The surface that this binder covered on its target, the protein with UniProt accession P40896, was built from strands rich in leucine and methionine, the loops around them and one side of a helix. It offered both nonpolar side chains for packing and backbone groups for hydrogen bonding.

Target sequence: MLMPKSVALLRIRYTLEAALARGFTTVRDCGGAEGFLKAEIRQGSLNGPRLITCGHAISQTGGHGDLRSGALPASAFDSCSCHFGQVGVVADGVPECYKAAREEFRRGADFIKIMGGGGVASPTDKISNKQFCDDEIKALVDVANSYHTYVTAHAYTAEAIQNCIKLGVKGIEHGNLLDERTAELMAELGCYLTPTLVTYKVMGSDQFSAFLGPENSRKNTEVLYKGIDAMKIAQKKKVKICFGSDLLGPLYGYQTQEFRIRGKVQTTQEILLSATVTPAEMNGLGDKLGQIKPGFIADLLMMKSNPLDDITILDEPESNILFVMKEGRIY

Starting minibinder, 80 residues: GSKVRIEIYILDGVSPELAEKLKEALKELAKELGAKLEVEIRVENGIIKLEVKIDSPEAEKLAEEILMLLFELIYELMEE

Computed backbone of the complex, before any changes:
């Protein structure tokens, strides 16, 4: 499933324009979007959301970001929801982790993404896996701290999450098997959780379940069922929750369904804060983005009806968004 | 319809100062459009509810124009 770079770049333009039209004025990419893409959007060469990027996700050999398998290598794009380039890089041992993280910052990354546990779609790991040794995680955190930013980690299980945050990881992506003790620790340490329930719902649907092998389909079902309970626990324990979708390739159009799914477990206000104030704070932009105040950047949505009364209107953006403004420009 | 109701909700972090500026600007806009506009502003739990009622034979066309002007007005207030 190899795509010429010229075709991949054309699809990136479509993906970015579509995301902006759906109301996403800022997007944090956890693998595949390089820092140079931000400059093109900033200059106006591409229309799209403001990008906050990690460059490549950093994985151990055989970990979630290592897509080499007995099936021939699908491109790194198979684990990326945004149709960007290579999603991940492999680093083993402390010196390689230092170099990998520094290389991402050299290329314009805003933060570091690591694979702290096993995944659903990856061929060579199990969800129960803890990934990276403690000294490797600490090395990645040390590099991010020297750049005054953070590490976020892919992790499902309570054990993987606790290990990461105790070593200084600030964010947890997914977290579907989070327990109450882990949620308490996340809240105590001021960590952020970004659940991404829509990807498991979509990948488990009749249309897409064939994309997973039998083992990966079983892994996906396990995380789908438990992810809603984990979000309830995190909400109860007052963990800082951000909005995310983690959609792969052609599934990117389903990203707004996350609003609908969260409507079953969060209040409408909690959902809106998770997509605005909380992620702005996580990324050091809480004094510039996420609120309508004098001096803030003018990213605005105008809607036909009130999402506080019905959050599902955000899952129908073509029918309900009248105007999208990013940095004062109407799109 | 000849009557249109616009409800605008401005979430968390909005100051009462911004709400009052929006109210005054909408009154000026009503004069410029020559339409009967009724504007009500409430602040509850950091949420500003702005309700605009338009009574005009062309209420639906005016509603779109009003929304665009409100969008631009909010942008101008954020630049302050």
């Amino acid at each position: 499933m190899l795509m010429p770079k010229s075709v991949a770049l054309l699809r990136i333009r479509y993906t970015l324009e579509a995301a902006l039209a759906r109301g996403f004025t800022t997007v944090r990419d956890c693998g595949g979007a390089e820092g140079f893409l931000k400059a093109e959007i900033r200059q106006g060469s591409l229309n799209g959301p403001r990008l906050i990027t990690c460059g490549h996700a950093i994985s151990q050999t055989g970990g979630h970001g290592d897509l080499r398998s007995g099936a021939l290598p699908a491109s790194a794009f198979d684990s990326c929801s945004c149709h960007f380039g290579q999603v991940g890089v492999v680093a083993d041992g402390v010196p390689e982790c230092y170099k990998a993280a520094r290389e991402e910052f050299r290329r314009g990354a805003d933060f570091i993404k690591i694979m702290g546990g096993g995944g659903v779609a990856s061929p060579t790991d199990k969800i129960s896996n803890k990934q990276f040794c403690d000294d490797e995680i600490k090395a990645l955190v040390d590099v991010a701290n020297s750049y005054h930013t953070y590490v976020t980690a892919h992790a499902y299980t309570a054990e993987a999450i606790q290990n990461c945050i105790k070593l200084g990881v600030k964010g947890i992506e997914h977290g579907n098997l989070l327990d109450e003790r882990t949620a308490e620790l996340m809240a105590e340490l001021g960590c952020y959780l970004t659940p991404t329930l829509v990807t498991y719902k979509v990948m488990g649907s009749d249309q897409f379940s064939a994309f997973l092998g039998p083992e990966n389909s079983r892994k996906n079902t396990e995380v789908l069922y438990k992810g809603i309970d984990a979000m309830k626990i995190a909400q109860k324990k007052k963990v800082k929750i951000c909005f995310g979708s983690d959609l792969l390739g052609p599934l990117y159009g389903y990203q707004t369904q996350e609003f609908r799914i969260r409507g079953k477990v969060q209040t409408t206000q909690e959902i809106l804060l998770s997509a605005t104030v909380t992620p702005a704070e996580m990324n050091g932009l809480g004094d510039k983005l996420g609120q309508i105040k004098p001096g803030f950047i003018a990213d605005l949505l105008m809607m036909k009806s009130n999402p506080l009364d019905d959050i599902t209107i955000l899952d129908e953006p073509e029918s309900n968004i009248l105007f999208v403004m990013k940095e004062g420009r109407i799109y | 319809g000849s009557k249109v109701r616009i409800e605008i909700y401005i979430l968390d972090g909005v100051s009462p100062e911004l709400a009052e500026k929006l109210k005054e600007a909408l009154k000026e806009l009503a004069k410029e459009l020559g339409a009967k506009l009724e504007v009500e502003i409430r602040v509850e739990n950091g949420i500003i509810k702005l309700e605009v009622k338009i009574d005009s034979p062309e209420a639906e066309k005016l509603a779109e124009e009003i929304l665009m002007l409100l969008f631009e007005l909010i942008y101008e207030l954020m630049e302050e």

Every structure and every verdict on binding here came from computation, not from experiment. Each design was made from the template, the best sequence up to that point, and compared with it.

The first design carried L11M, in the binder's first strand, and predicted binding was unchanged and still poor. Neither the starting binder nor this variant could be placed reliably on the target, so exchanging one aliphatic side chain for a more flexible one revealed nothing about contacts.

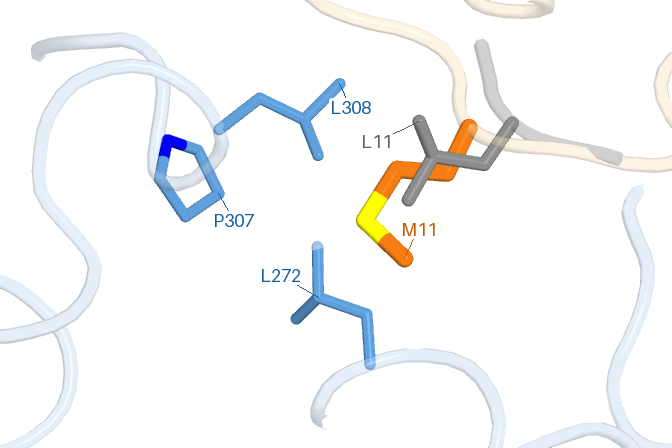
The L11M replacement, with the old side chain in gray, the new one in orange and target residues L272, P307 and L308 in blue. Dashes in these pictures mark polar contacts in a single prediction; the text follows the consensus of the predictions, so the two can differ.

With L11F at the same position, predicted binding again stayed poor. An aromatic ring alone did not give the binder a defined position, and the starting sequence remained the template.

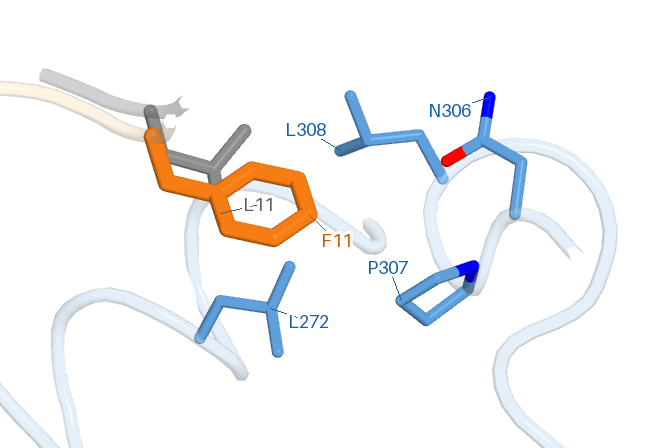
L11F with target residues L272, N306, P307 and L308.

Combining L11F with K3E also left predicted binding unchanged. Despite the charge reversal early in the first strand, the binder's placement remained uncertain.

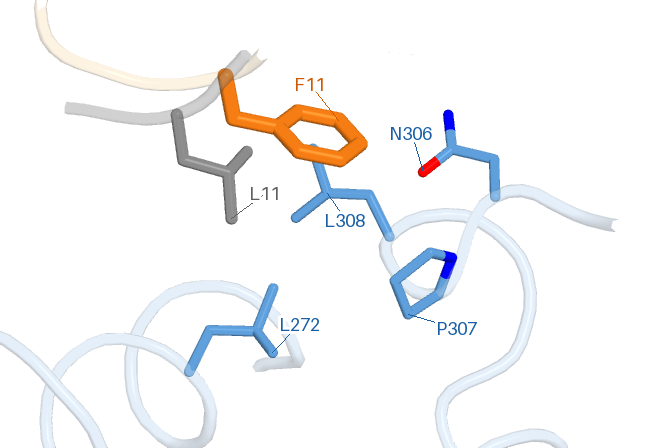
L11F in the K3E design, with target residues L272, N306, P307 and L308.

The pair E7T and R42T was predicted to boost binding. Threonine, a β-branched residue well suited to strands, replaced long charged side chains in the first and second strands, but there were still no dependable contacts to explain the gain. This design became the template.

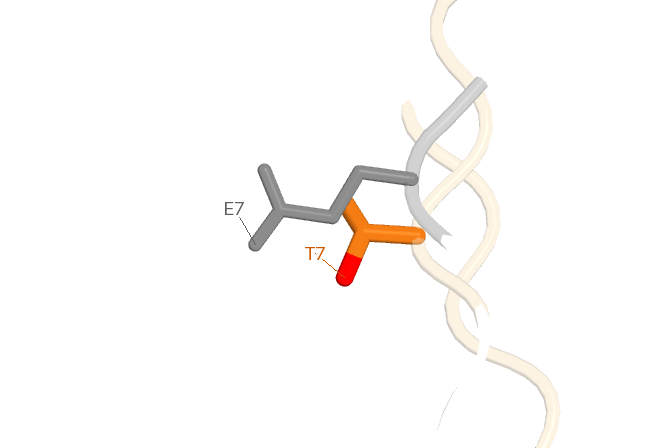
E7T, with no target residue near enough to be drawn.

A design with I10Y in the first strand and L67M and E79D in the second helix was predicted to bind worse. With no settled arrangement before or after, the loss could not be traced to any one replacement, and all were dropped.

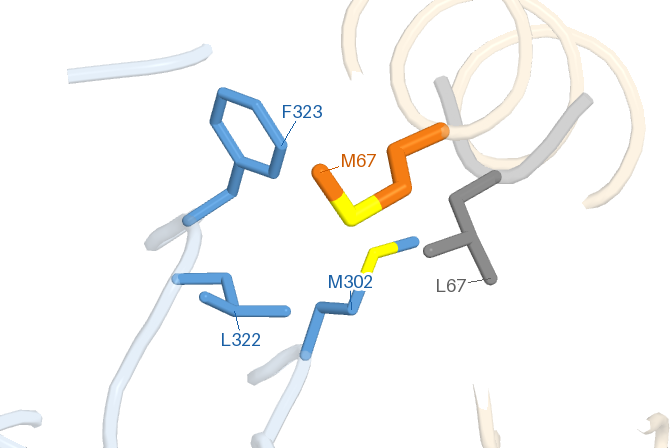
L67M with target residues M302, L322 and F323.

When D12T, in the loop after the first strand, was joined by the reversion T42R, predicted binding was essentially unchanged. Removing the loop's negative charge produced no defined interface, and the template stood.

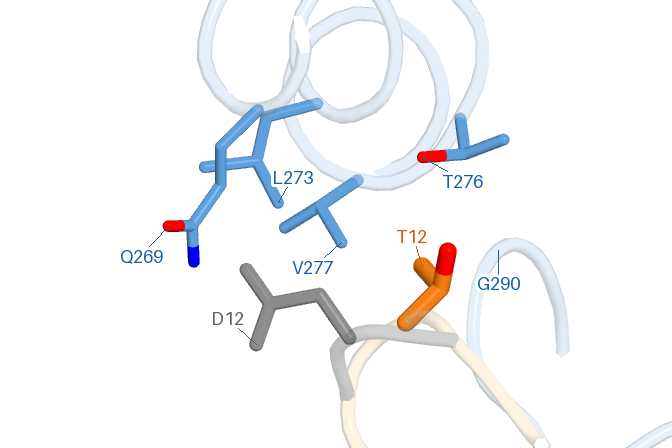
D12T with target residues Q269, L273, T276, V277 and G290.

The design combining L11F, D12P and T42R was expected to be a far stronger binder, and it became the template. For the first time the binder took up a well-defined position. Its F11 lay against target Q269, L272, L273 and L308, while its P12 touched target L273 and V277 and formed a main-chain hydrogen bond with target I292. The restored R42 made no lasting contact.

Proline restricts the backbone, and it may have shaped the loop so that the phenyl ring could settle on this largely nonpolar patch. Neither L11F nor T42R had helped in earlier designs, but D12P was never tried alone, so the gain belonged to the combination.

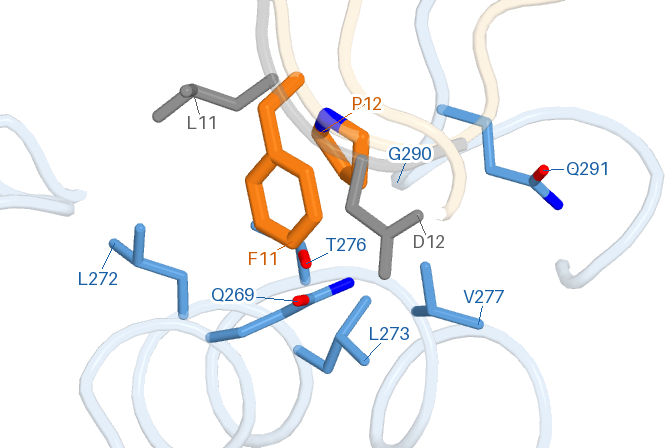
D12P and L11F with target residues including Q269, L272, L273, T276 and V277.

With F11L, L70M and I74F together, predicted binding was probably reduced. Where the binder's F11 had packed broadly, leucine only grazed target L272 and I292, and neighboring P12 lost its contact with target V277 and its hydrogen bond to I292. In the second helix, M70 brushed target M302, and F74 reached target I292 as well as L300. Binder I8 and Y9 also gained contacts, with target M302 and S305 respectively. Losing the ring at position 11 plausibly outweighed these additions, although the helix replacements could have contributed. The template was retained.

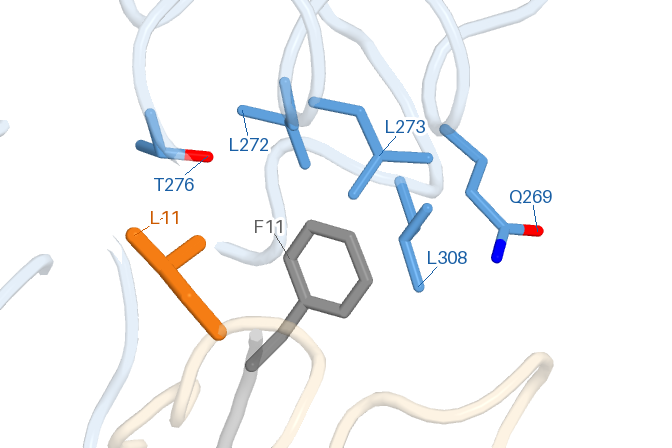
F11L with target residues Q269, L272, L273, T276 and L308.

A30K and L69E, in the first and second helices, were predicted to boost binding greatly, and both were carried forward. Neither position made steady contact with the target before or after, yet the interface shifted. Binder Y9 gained a main-chain hydrogen bond with target M303 and packing against K304, and binder I8 met target M302. Meanwhile F11 left target L308, and P12 left target L273 and V277.

The binder's first strand thus appeared to pair more closely with the target strand. The new charged residues may have favored this arrangement through the binder's own fold, but the contacts did not show how, or which mattered more.

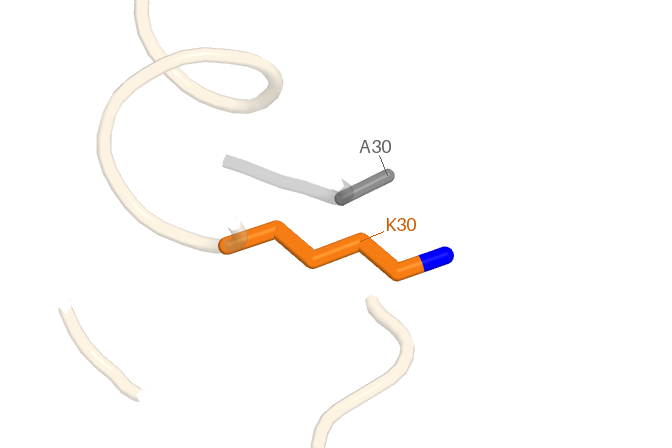
A30K, which had no target residue close enough to show.

Predicted binding was about the same after K21R, E40R and A63M. Arginine at binder position 21 rested on target P294, which lysine had only skimmed, while positions 40 and 63 stayed out of contact. Binder P12 gained target L300, but binder E44 came near the like-charged target D309. These small effects may have offset each other, and the replacements were not kept.

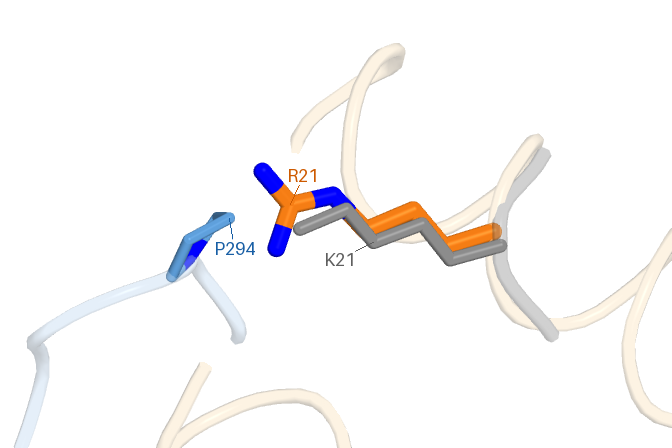
K21R with target residue P294.

M68K, in the second helix, left predicted binding essentially unchanged and was not adopted. Lysine lay against target F323 and I330 as methionine had, presumably because its methylene groups supplied a similar nonpolar surface.

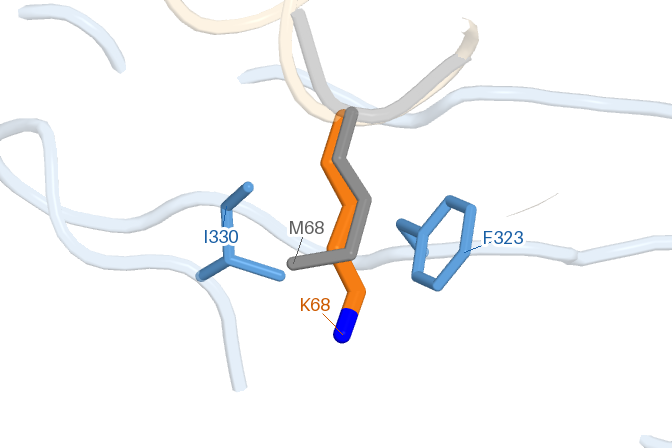
M68K with target residues F323 and I330.

The design with I10Y, N45F and E72W was predicted to bind far worse. Binder I10 had packed against target I292 and M302, whereas tyrosine kept only M302. The other aromatic residues firmed up marginal contacts, F45 reaching target Q269 and L308, and W72 covering target M325, G328 and I330. Although binder P12, S15 and E17 also gained interactions, the second helix lost several: E64 with target F323, M68 with target I330 and F71 with target L301. The added bulk may have disturbed the seating of strand and helix, but no single replacement could be blamed, and none was kept.

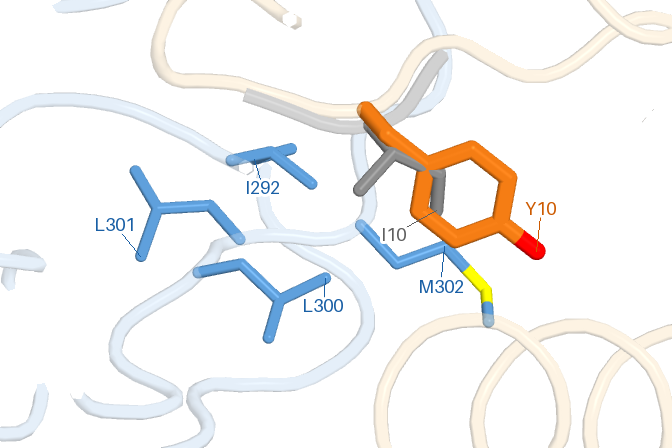
I10Y with target residues I292, L300, L301 and M302.

Pairing R5E with M68K made no appreciable difference to predicted binding. Binder position 5 had no steady target contact with either charge, and K68 again preserved the packing against target F323 and I330. Binder F11 exchanged target T276 and L301 for M303 and N306, apparently at little cost. The template stayed in place.

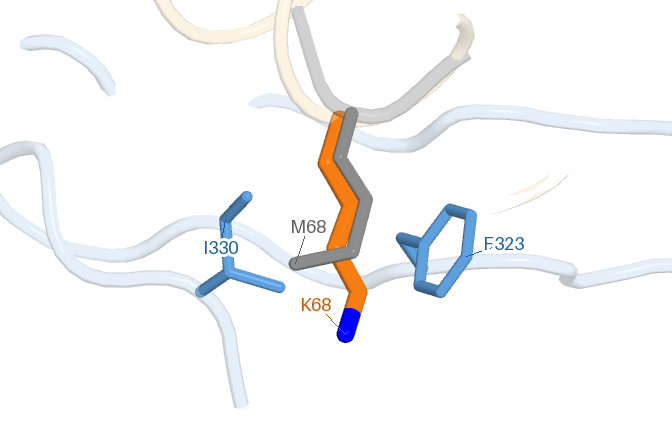
M68K in the R5E design, with target residues F323 and I330.

With K49R, in the third strand, predicted binding was effectively unchanged. The replacement conserved a positive charge at a position that did not engage the target, and it was not carried forward.

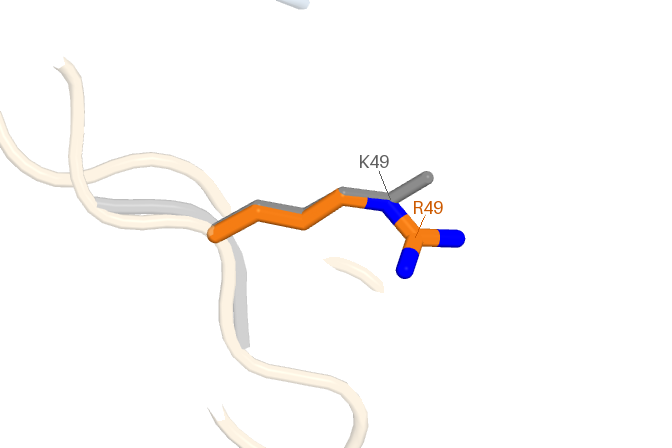
K49R, with no target residue within drawing range.

The best design overall was therefore the one that introduced A30K and L69E. It also carried E7T, L11F and D12P, with position 42 back to arginine. It had a confidently modelled interface and was predicted to bind far better than the starting binder.

Final sequence: GSKVRITIYIFPGVSPELAEKLKEALKELKKELGAKLEVEIRVENGIIKLEVKIDSPEAEKLAEEILMELFELIYELMEE

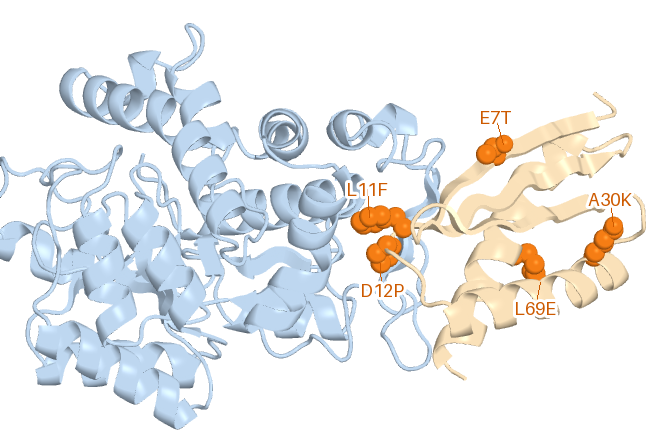
The final complex, with the target in pale blue, the binder in pale orange and the side chains that differed from the start as orange spheres.

The predictions favored a binder that laid its first strand along the target's, with main-chain hydrogen bonds from Y9 to target M303 and from F11 to target L301. Nonpolar side chains flanked this pairing: I8 and I10 against target M302, and the F11 ring against target L272 and T276. Phenylalanine at 11 was favored in company with proline at 12, at the start of a loop whose G13 and S15 bonded to the backbone of target I292. Nearby, binder L18 covered target I292 to P294.

The second helix supplied large hydrophobic side chains, L67, F71, I74, Y75 and M78, for the target patch around L300, M302, F323 and M325, while position 68 accepted either methionine or lysine. Away from the interface, K30 and E69 were favored as a pair. The predictions argued against adding aromatic bulk at binder positions 10, 45 and 72 together and, less firmly, against giving up the ring at 11 while altering 70 and 74. Both designs containing I10Y were predicted to bind worse, which made isoleucine the safer choice there.